# Nanobody substitutions against a Treponema DUF7683 protein

A phenylalanine in a helix, flanked by loops and near several strand residues, marked the site on the target, a DUF7683 domain-containing protein from Treponema. The binder was a nanobody of 112 residues. Nothing was measured in the laboratory: all structures and binding effects were computational predictions.

Target sequence: MLERSITIFDNKTELLIKEIVITPNFSLLKKKYKEELNTDPLLYYEYEIKKDDVEFYKKLIDIDFEFDKYSYFLSCSEVK

Starting nanobody: EVQLVESGGGLVQAGGSLRLSCVASGISIEDDLLAWYRQPPGNERDWVATIYLEVTIYADSVKGRFTVSRDNAKNTLYLQMNSLEPEDTATYYCWDEDNLIWGQGTLVTVSS

The two are predicted to dock like this:
């Protein structure tokens, strides 16, 4: 299973503190990451979520971003 | 109405081969991320294979035995299943991740 998630890391410790599984419409991801598809067509790589990306990700999950404390990534893994 | 309809399931002996089809209507699948999943009796739905454009990936349990493909002119997704094992017994579903649509499923039974 291709499982997409938002992974959250503590900025101070650099440890993963939470992983939120998401099921985004792939059409939305294709538009967001159009240039990245040239080298990563399934969006397997991790992509950092920055302040400019918040409006896009608020459409996918209900989360309050705290960039001072945490780093957020779009992640993809193969699971059973 | 947008639909995915699987077909080609049935009873097959271990070591045999089977080809599943998933025909889409009401949408074009040419530019979509498509996948096959399977649900063994009494178990969770498991991922089998994914195709997007020319990229294919497979679950470890089916690598080398199964091949996912598509025919854009027929708006159809395929799963070629070779060297079937009893553990492959399941209802097989197609999935369109761009539209978030499941097919109805087709049952594959592999006898020893």
């Amino acid at each position: 299973m291709l499982e997409r998630s938002i992974t959250i890391f503590d900025n101070k410790t650099e440890l993963l503190i939470k992983e939120i599984v998401i099921t985004p419409n792939f059409s939305l991801l294709k538009k967001k990451y159009k240039e990245e598809l040239n080298t990563d067509p399934l969006l397997y790589y991790e992509y950092e979520i920055k302040k400019d990306d918040v409006e896009f990700y608020k459409k996918l999950i209900d989360i309050d971003f705290e960039f001072d404390k945490y780093s957020y990534f779009l992640s993809c893994s193969e699971v059973k | 109405e947008v639909q995915l309809v699987e077909s080609g399931g049935g009873l097959v002996q271990a070591g045999g081969s089977l080809r599943l089809s998933c025909v889409a209507s009401g949408i074009s699948i040419e530019d979509d991320l498509l996948a096959w999943y399977r649900q063994p009796p009494g178990n969770e739905r498991d991922w089998v294979a994914t195709i997007y454009l020319e990229v294919t990936i497979y679950a470890d349990s089916v690598k080398g035995r199964f091949t996912v493909s598509r025919d854009n002119a027929k708006n159809t997704l395929y799963l070629q299943m070779n060297s079937l094992e009893p553990e492959d017994t399941a209802t097989y579903y197609c999935w369109d991740e761009d539209n978030l649509i499941w097919g109805q499923g087709t049952l594959v039974t592999v006898s020893s």

Numbering ran sequentially along each chain, not by an antibody scheme. Each candidate was made from the current lead and compared with it. The first lead was the starting nanobody, which could not be placed reliably on the target.

## D to G at position 98

Carrying D to G at position 98, the modelled complex appeared less stable than the current lead. The substitution removed an acidic side chain from CDR3. Neither version had a dependable placement, so contacts could not explain the difference.

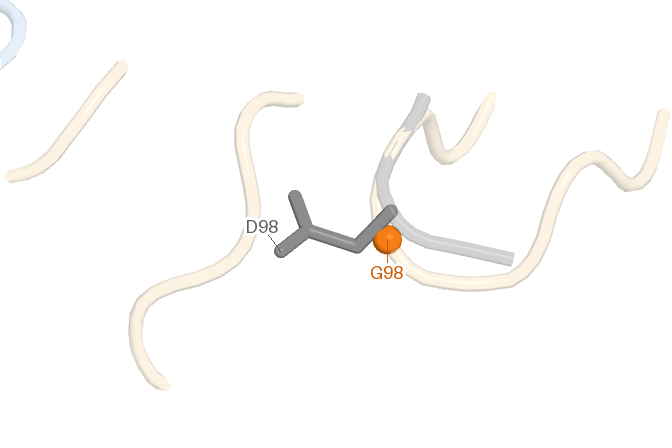
D to G at position 98, with the old binder laid onto the new pose and no target residue near enough to draw; close-ups show old side chains in gray, new ones in orange and target residues in blue. The close-ups each come from a single predicted structure, whose polar contacts are dashed; the text counts only contacts that most of the models share.

## I to A at position 57

With I to A at position 57, predicted binding went up, and this candidate became the lead. The nanobody now had a defined pose, with A57 in CDR2 grazing the target's L42 and Y44. Trimming the branched side chain may have let neighbouring residues settle against the target.

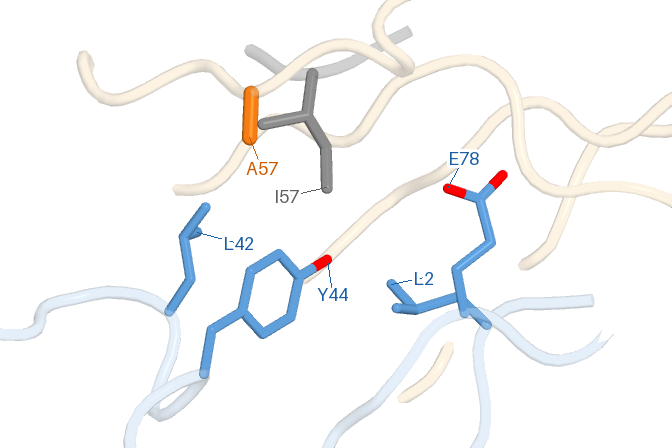
I to A at position 57, with target L2, L42, Y44 and E78.

## E to Q at position 97

E to Q at position 97 was a predicted regression from the current lead. In CDR3, E97 had formed a salt bridge with the target's R4, rested against its F26 and shared a backbone hydrogen bond with that residue. Glutamine kept the length without the charge, and the pose became uncertain, suggesting that this arrangement relied on the salt bridge.

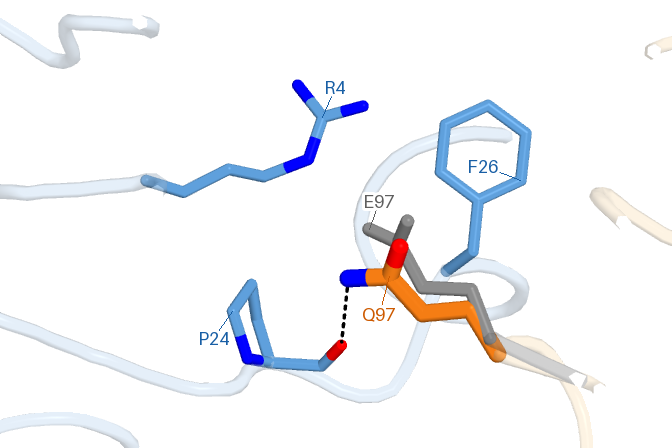
E to Q at position 97, with target R4, P24 and F26.

## L to M at position 33, T to A at 50, D to F at 98

Together, L to M at position 33, T to A at 50 and D to F at 98 produced much looser predicted binding than the current lead. L33 in CDR1 had lain against the target's F26 and L42, while T50 in CDR2 touched L42 and hydrogen-bonded to Y44. Binder D98 had contacted F26, hydrogen-bonded to S27 and formed a salt bridge with K30. Alanine and phenylalanine could not supply those polar side-chain interactions, but the loss of a reliable pose could not be assigned to one substitution.

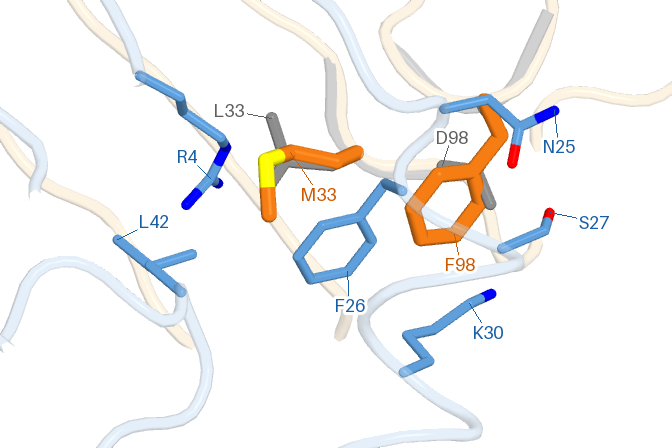
L to M at position 33 and D to F at 98, laid onto the earlier pose, with target residues including F26, S27, K30 and L42.

## E to D at position 97

The model said E to D at position 97 weakened the interface, and it gave no trustworthy placement. Aspartate kept the charge on a shorter side chain, which perhaps could not reach the target's R4 while the backbone stayed bonded to F26.

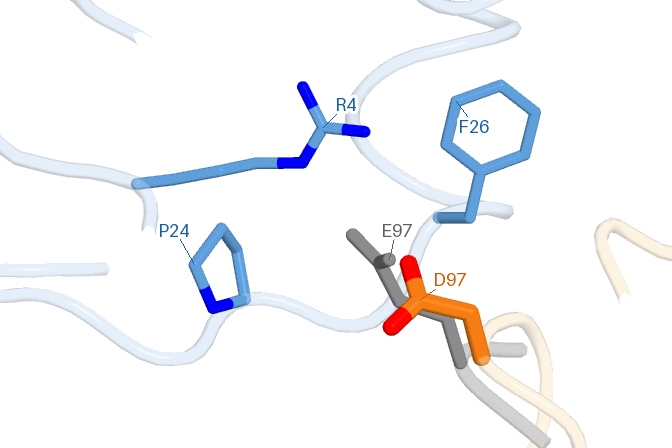
E to D at position 97, with target R4, P24 and F26.

## L to H at position 33, A to D at 59, D to S at 98

Carrying L to H at position 33, A to D at 59 and D to S at 98, the modelled complex appeared far less stable than the current lead. Histidine brought polarity to a contact with the target's hydrophobic F26 and L42, and serine gave up the charge that paired with K30. The other substitution put an acid in CDR2 where A59 had brushed the target's acidic E78. Any of these could have unsettled the pose.

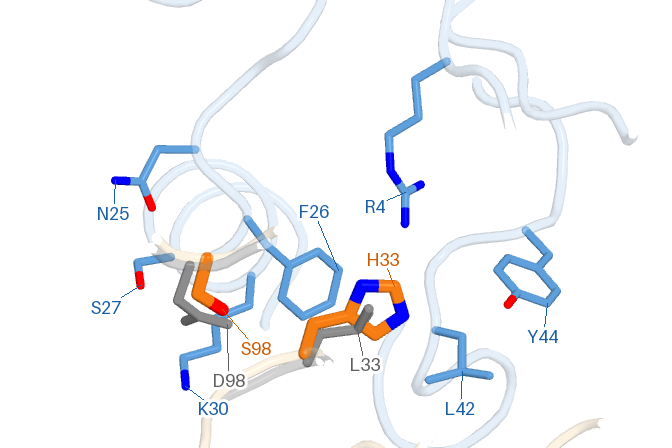
D to S at position 98 and L to H at 33, with target residues including F26, S27, K30 and L42.

## L to F at position 100

With L to F at position 100, predicted binding fell sharply and the placement became unreliable. L100 in CDR3 had nestled against the target's N25. A larger, rigid ring probably fitted poorly beside that loop.

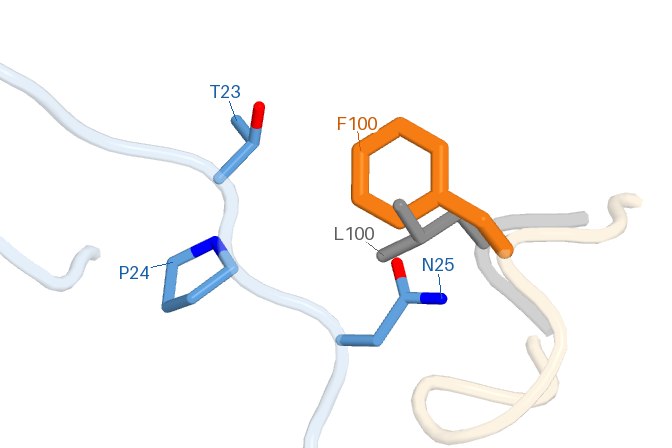
L to F at position 100, with target T23, P24 and N25.

## A to M at position 57

A to M at position 57 was a predicted step back from the current lead. Methionine pressed on the target's L42 and Y44 more fully than alanine had, and framework W47 gained contact with target M1 and E78. However, binder T50 lost its hydrogen bond to Y44, and binder D60 came near the like-charged E78. As with the original isoleucine, bulk here seemed to cost more than it returned.

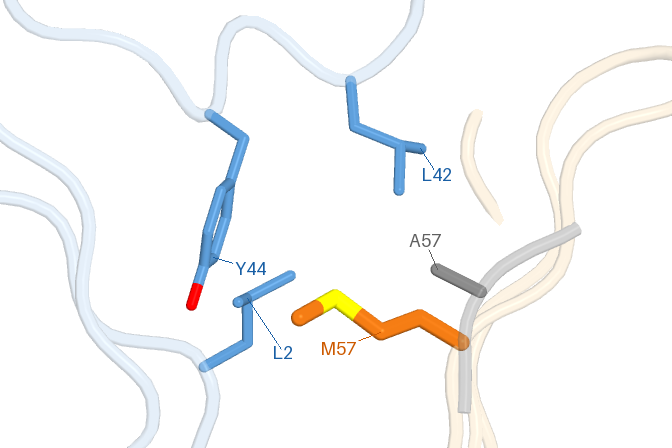
A to M at position 57, with target L2, L42 and Y44.

## I to V at position 29, V to Y at 55, E to Q at 97

Combining I to V at position 29, V to Y at 55 and E to Q at 97 produced tighter predicted binding, and all three were carried forward in a new lead. Position 29 in CDR1 made no lasting target contact before or after. In CDR2, V55 had touched the target's P41 and L42, whereas Y55 spanned L2, L42 and E78 and hydrogen-bonded to E78. Q97 lacked the salt bridge to target R4, but hydrogen-bonded to the P24 backbone and kept the backbone bond with F26.

The pose also shifted. Binder W47 moved from target L2 to M1, Y52 gained a hydrogen bond to the P41 backbone, and D98 gained a backbone hydrogen bond to S27. Binder L33 left L42, and Y37 lost its bond to the L2 backbone. Since Q97 alone had been unfavourable, its effect apparently depended on context. Y55 was a plausible source of compensation, though no candidate isolated it.

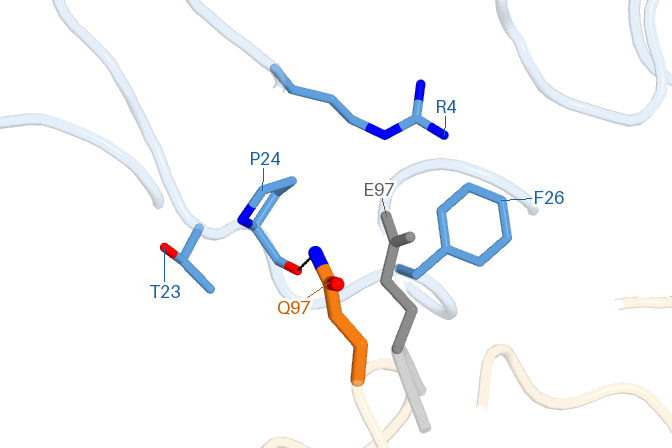
E to Q at position 97 in the combined candidate, with target R4, T23, P24 and F26.

## L to P at position 53, Y to R at 55, L to I at 100

The model said L to P at position 53, Y to R at 55 and L to I at 100 greatly weakened the interface, leaving no clear pose. L53 had only skimmed the target's P41, but proline could have distorted CDR2. Arginine removed the ring lying across target L2, L42 and E78, and isoleucine reshaped the side chain that had met N25. Their separate effects remained unknown.

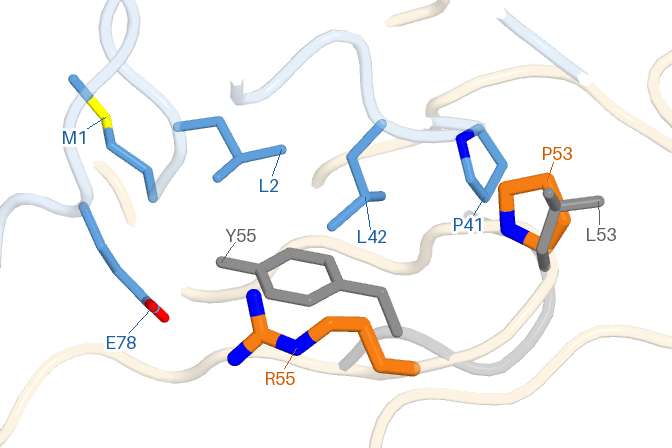
Y to R at position 55 and L to P at 53, laid onto the earlier pose, with target M1, L2, P41, L42 and E78.

## D to Y at position 98

Carrying D to Y at position 98, the modelled complex appeared much less stable than the current lead and lost its defined pose. D98 had made backbone hydrogen bonds to the target's N25 and S27, fitted against F26 and S27, and paired with K30. Tyrosine removed the charge and probably crowded the start of this helix.

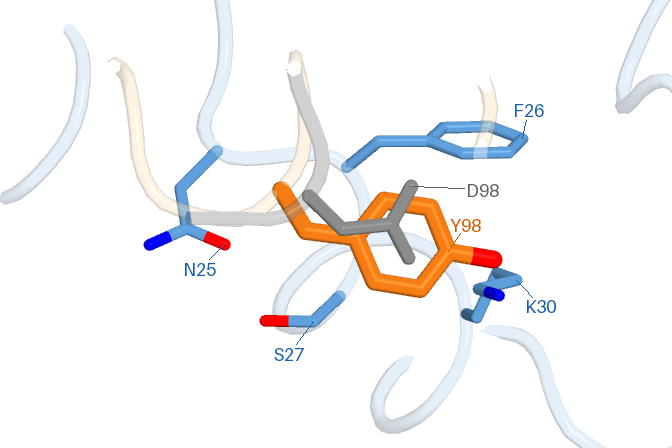
D to Y at position 98, laid onto the earlier pose, with target N25, F26, S27 and K30.

## L to G at position 33, D to E at 98, L to G at 100

With L to G at position 33, D to E at 98 and L to G at 100, predicted binding dropped steeply and the placement was doubtful. The glycines stripped away side chains that had met the target's F26 and N25. Glutamate retained a charge suited to K30 but added length, and its own effect could not be separated.

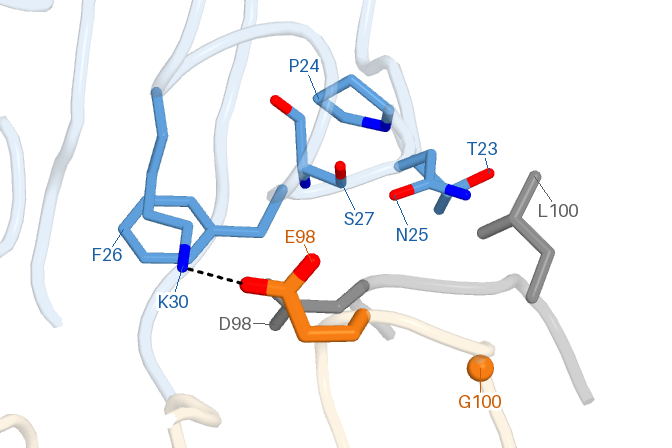
D to E at position 98 and L to G at 100, with target residues including N25, F26, S27 and K30.

## N to D at position 99

N to D at position 99 brought essentially no predicted change from the current lead, which was retained. N99 in CDR3 had grazed the target's N25, and D99 grazed both N25 and S27. Binder Y55 lost its close fit against E78, and D98 its backbone bond to N25. This peripheral position seemed to tolerate either similarly sized side chain.

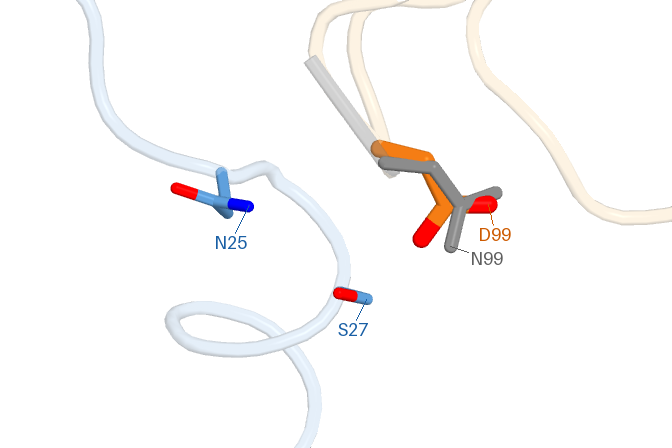
N to D at position 99, with target N25 and S27.

## Y to Q at position 52

Y to Q at position 52 produced far looser predicted binding than the current lead, with no settled pose. Y52 in CDR2 had lain against the target's F26 and L42 while hydrogen-bonding to the P41 backbone. Glutamine could donate a hydrogen bond, but probably lacked the reach and flat surface to do both jobs.

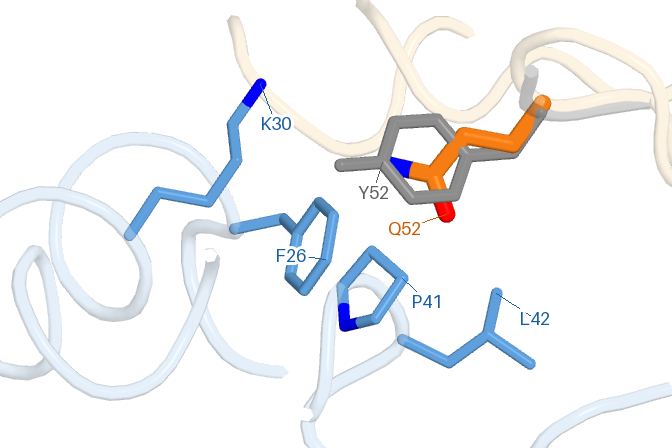
Y to Q at position 52, laid onto the earlier pose, with target F26, K30, P41 and L42.

## D to R at position 98

The model said D to R at position 98 severely weakened the interface, and the placement became uncertain. A long, positive side chain replaced the salt-bridge partner of the target's K30, likely turning attraction into repulsion. This fitted the other replacements here, none of which had offered a short acid.

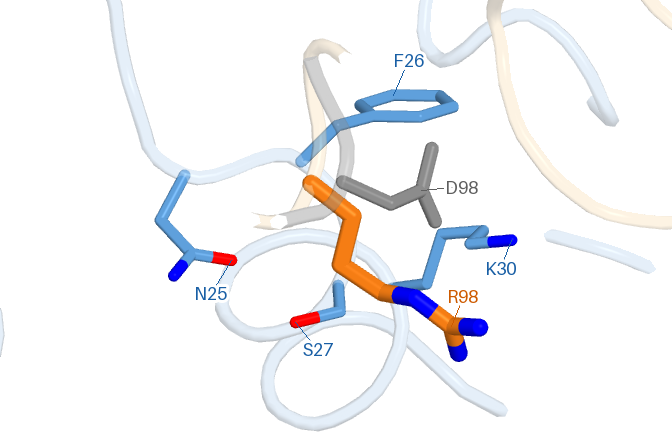
D to R at position 98, laid onto the earlier pose, with target N25, F26, S27 and K30.

## Y to F at position 52

Carrying Y to F at position 52, the modelled complex appeared far less stable than the current lead and could not be positioned reliably. Phenylalanine kept the ring but lacked the hydroxyl that bonded to the target's P41 backbone. Taken with the glutamine result, this suggested that the site needed the polar group and the ring together.

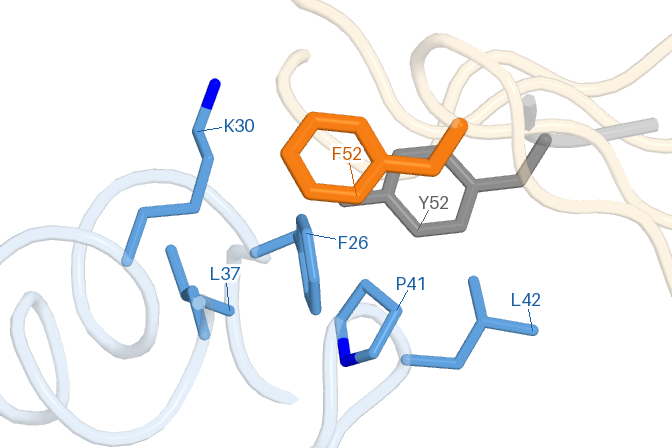
Y to F at position 52, with target F26, K30, L37, P41 and L42.

## T to I at position 56

With T to I at position 56, predicted binding rose, and the candidate became the lead. Neither side chain made persistent target contact, although binder D98 gained a backbone-to-backbone hydrogen bond with target S27. Isoleucine may have steadied CDR2 between Y55 and A57, but the contacts did not establish a cause.

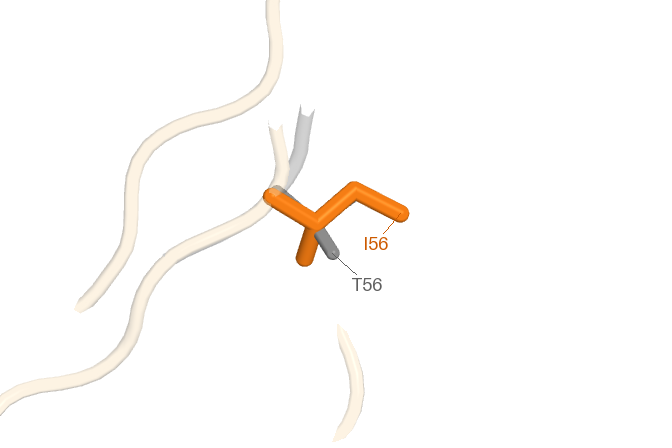
T to I at position 56, with no target residue near enough to draw.

## The resulting design

That candidate was the best overall, with a confidently modelled interface and far better predicted binding than the start. It carried V29, Y55, I56, A57 and Q97.

Final nanobody: EVQLVESGGGLVQAGGSLRLSCVASGISVEDDLLAWYRQPPGNERDWVATIYLEYIAYADSVKGRFTVSRDNAKNTLYLQMNSLEPEDTATYYCWDQDNLIWGQGTLVTVSS

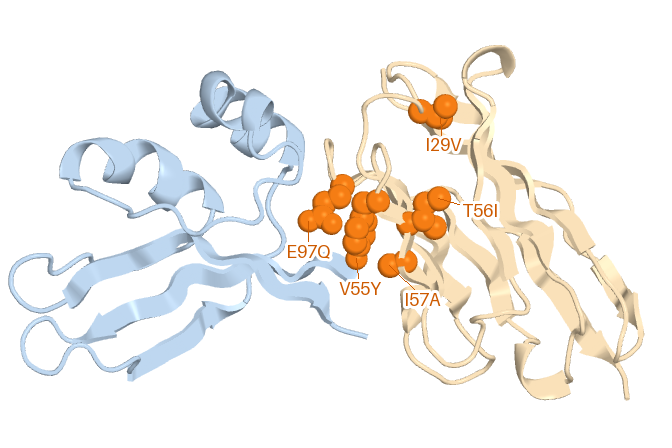
The whole final complex, with the target in pale blue, the binder in pale orange and side chains that differ from the start as orange spheres.

## What the target favoured

The predictions favoured a binder that surrounded the target's F26 with L33, Y52 and CDR3. The clearest preferences were tyrosine at binder position 52, bridging F26 and L42 while bonding to the P41 backbone, and aspartate at 98, beside S27 and paired with K30. Leucine at 100 suited the target's N25, and small alanine suited position 57. Y55 against target L2, L42 and E78, and Q97 against the P24 and F26 backbone, were supported only in combination. Isoleucine at 56 seemed to help indirectly.

Binder W47 also met target M1, and D31 made a backbone hydrogen bond to K30, but neither was varied. Nor was binder K63, which remained near the like-charged K80 of the target. The predictions argued against bulk at 57, an aromatic ring at 100, large or positive residues at 98, and removing either the ring or the hydroxyl at 52.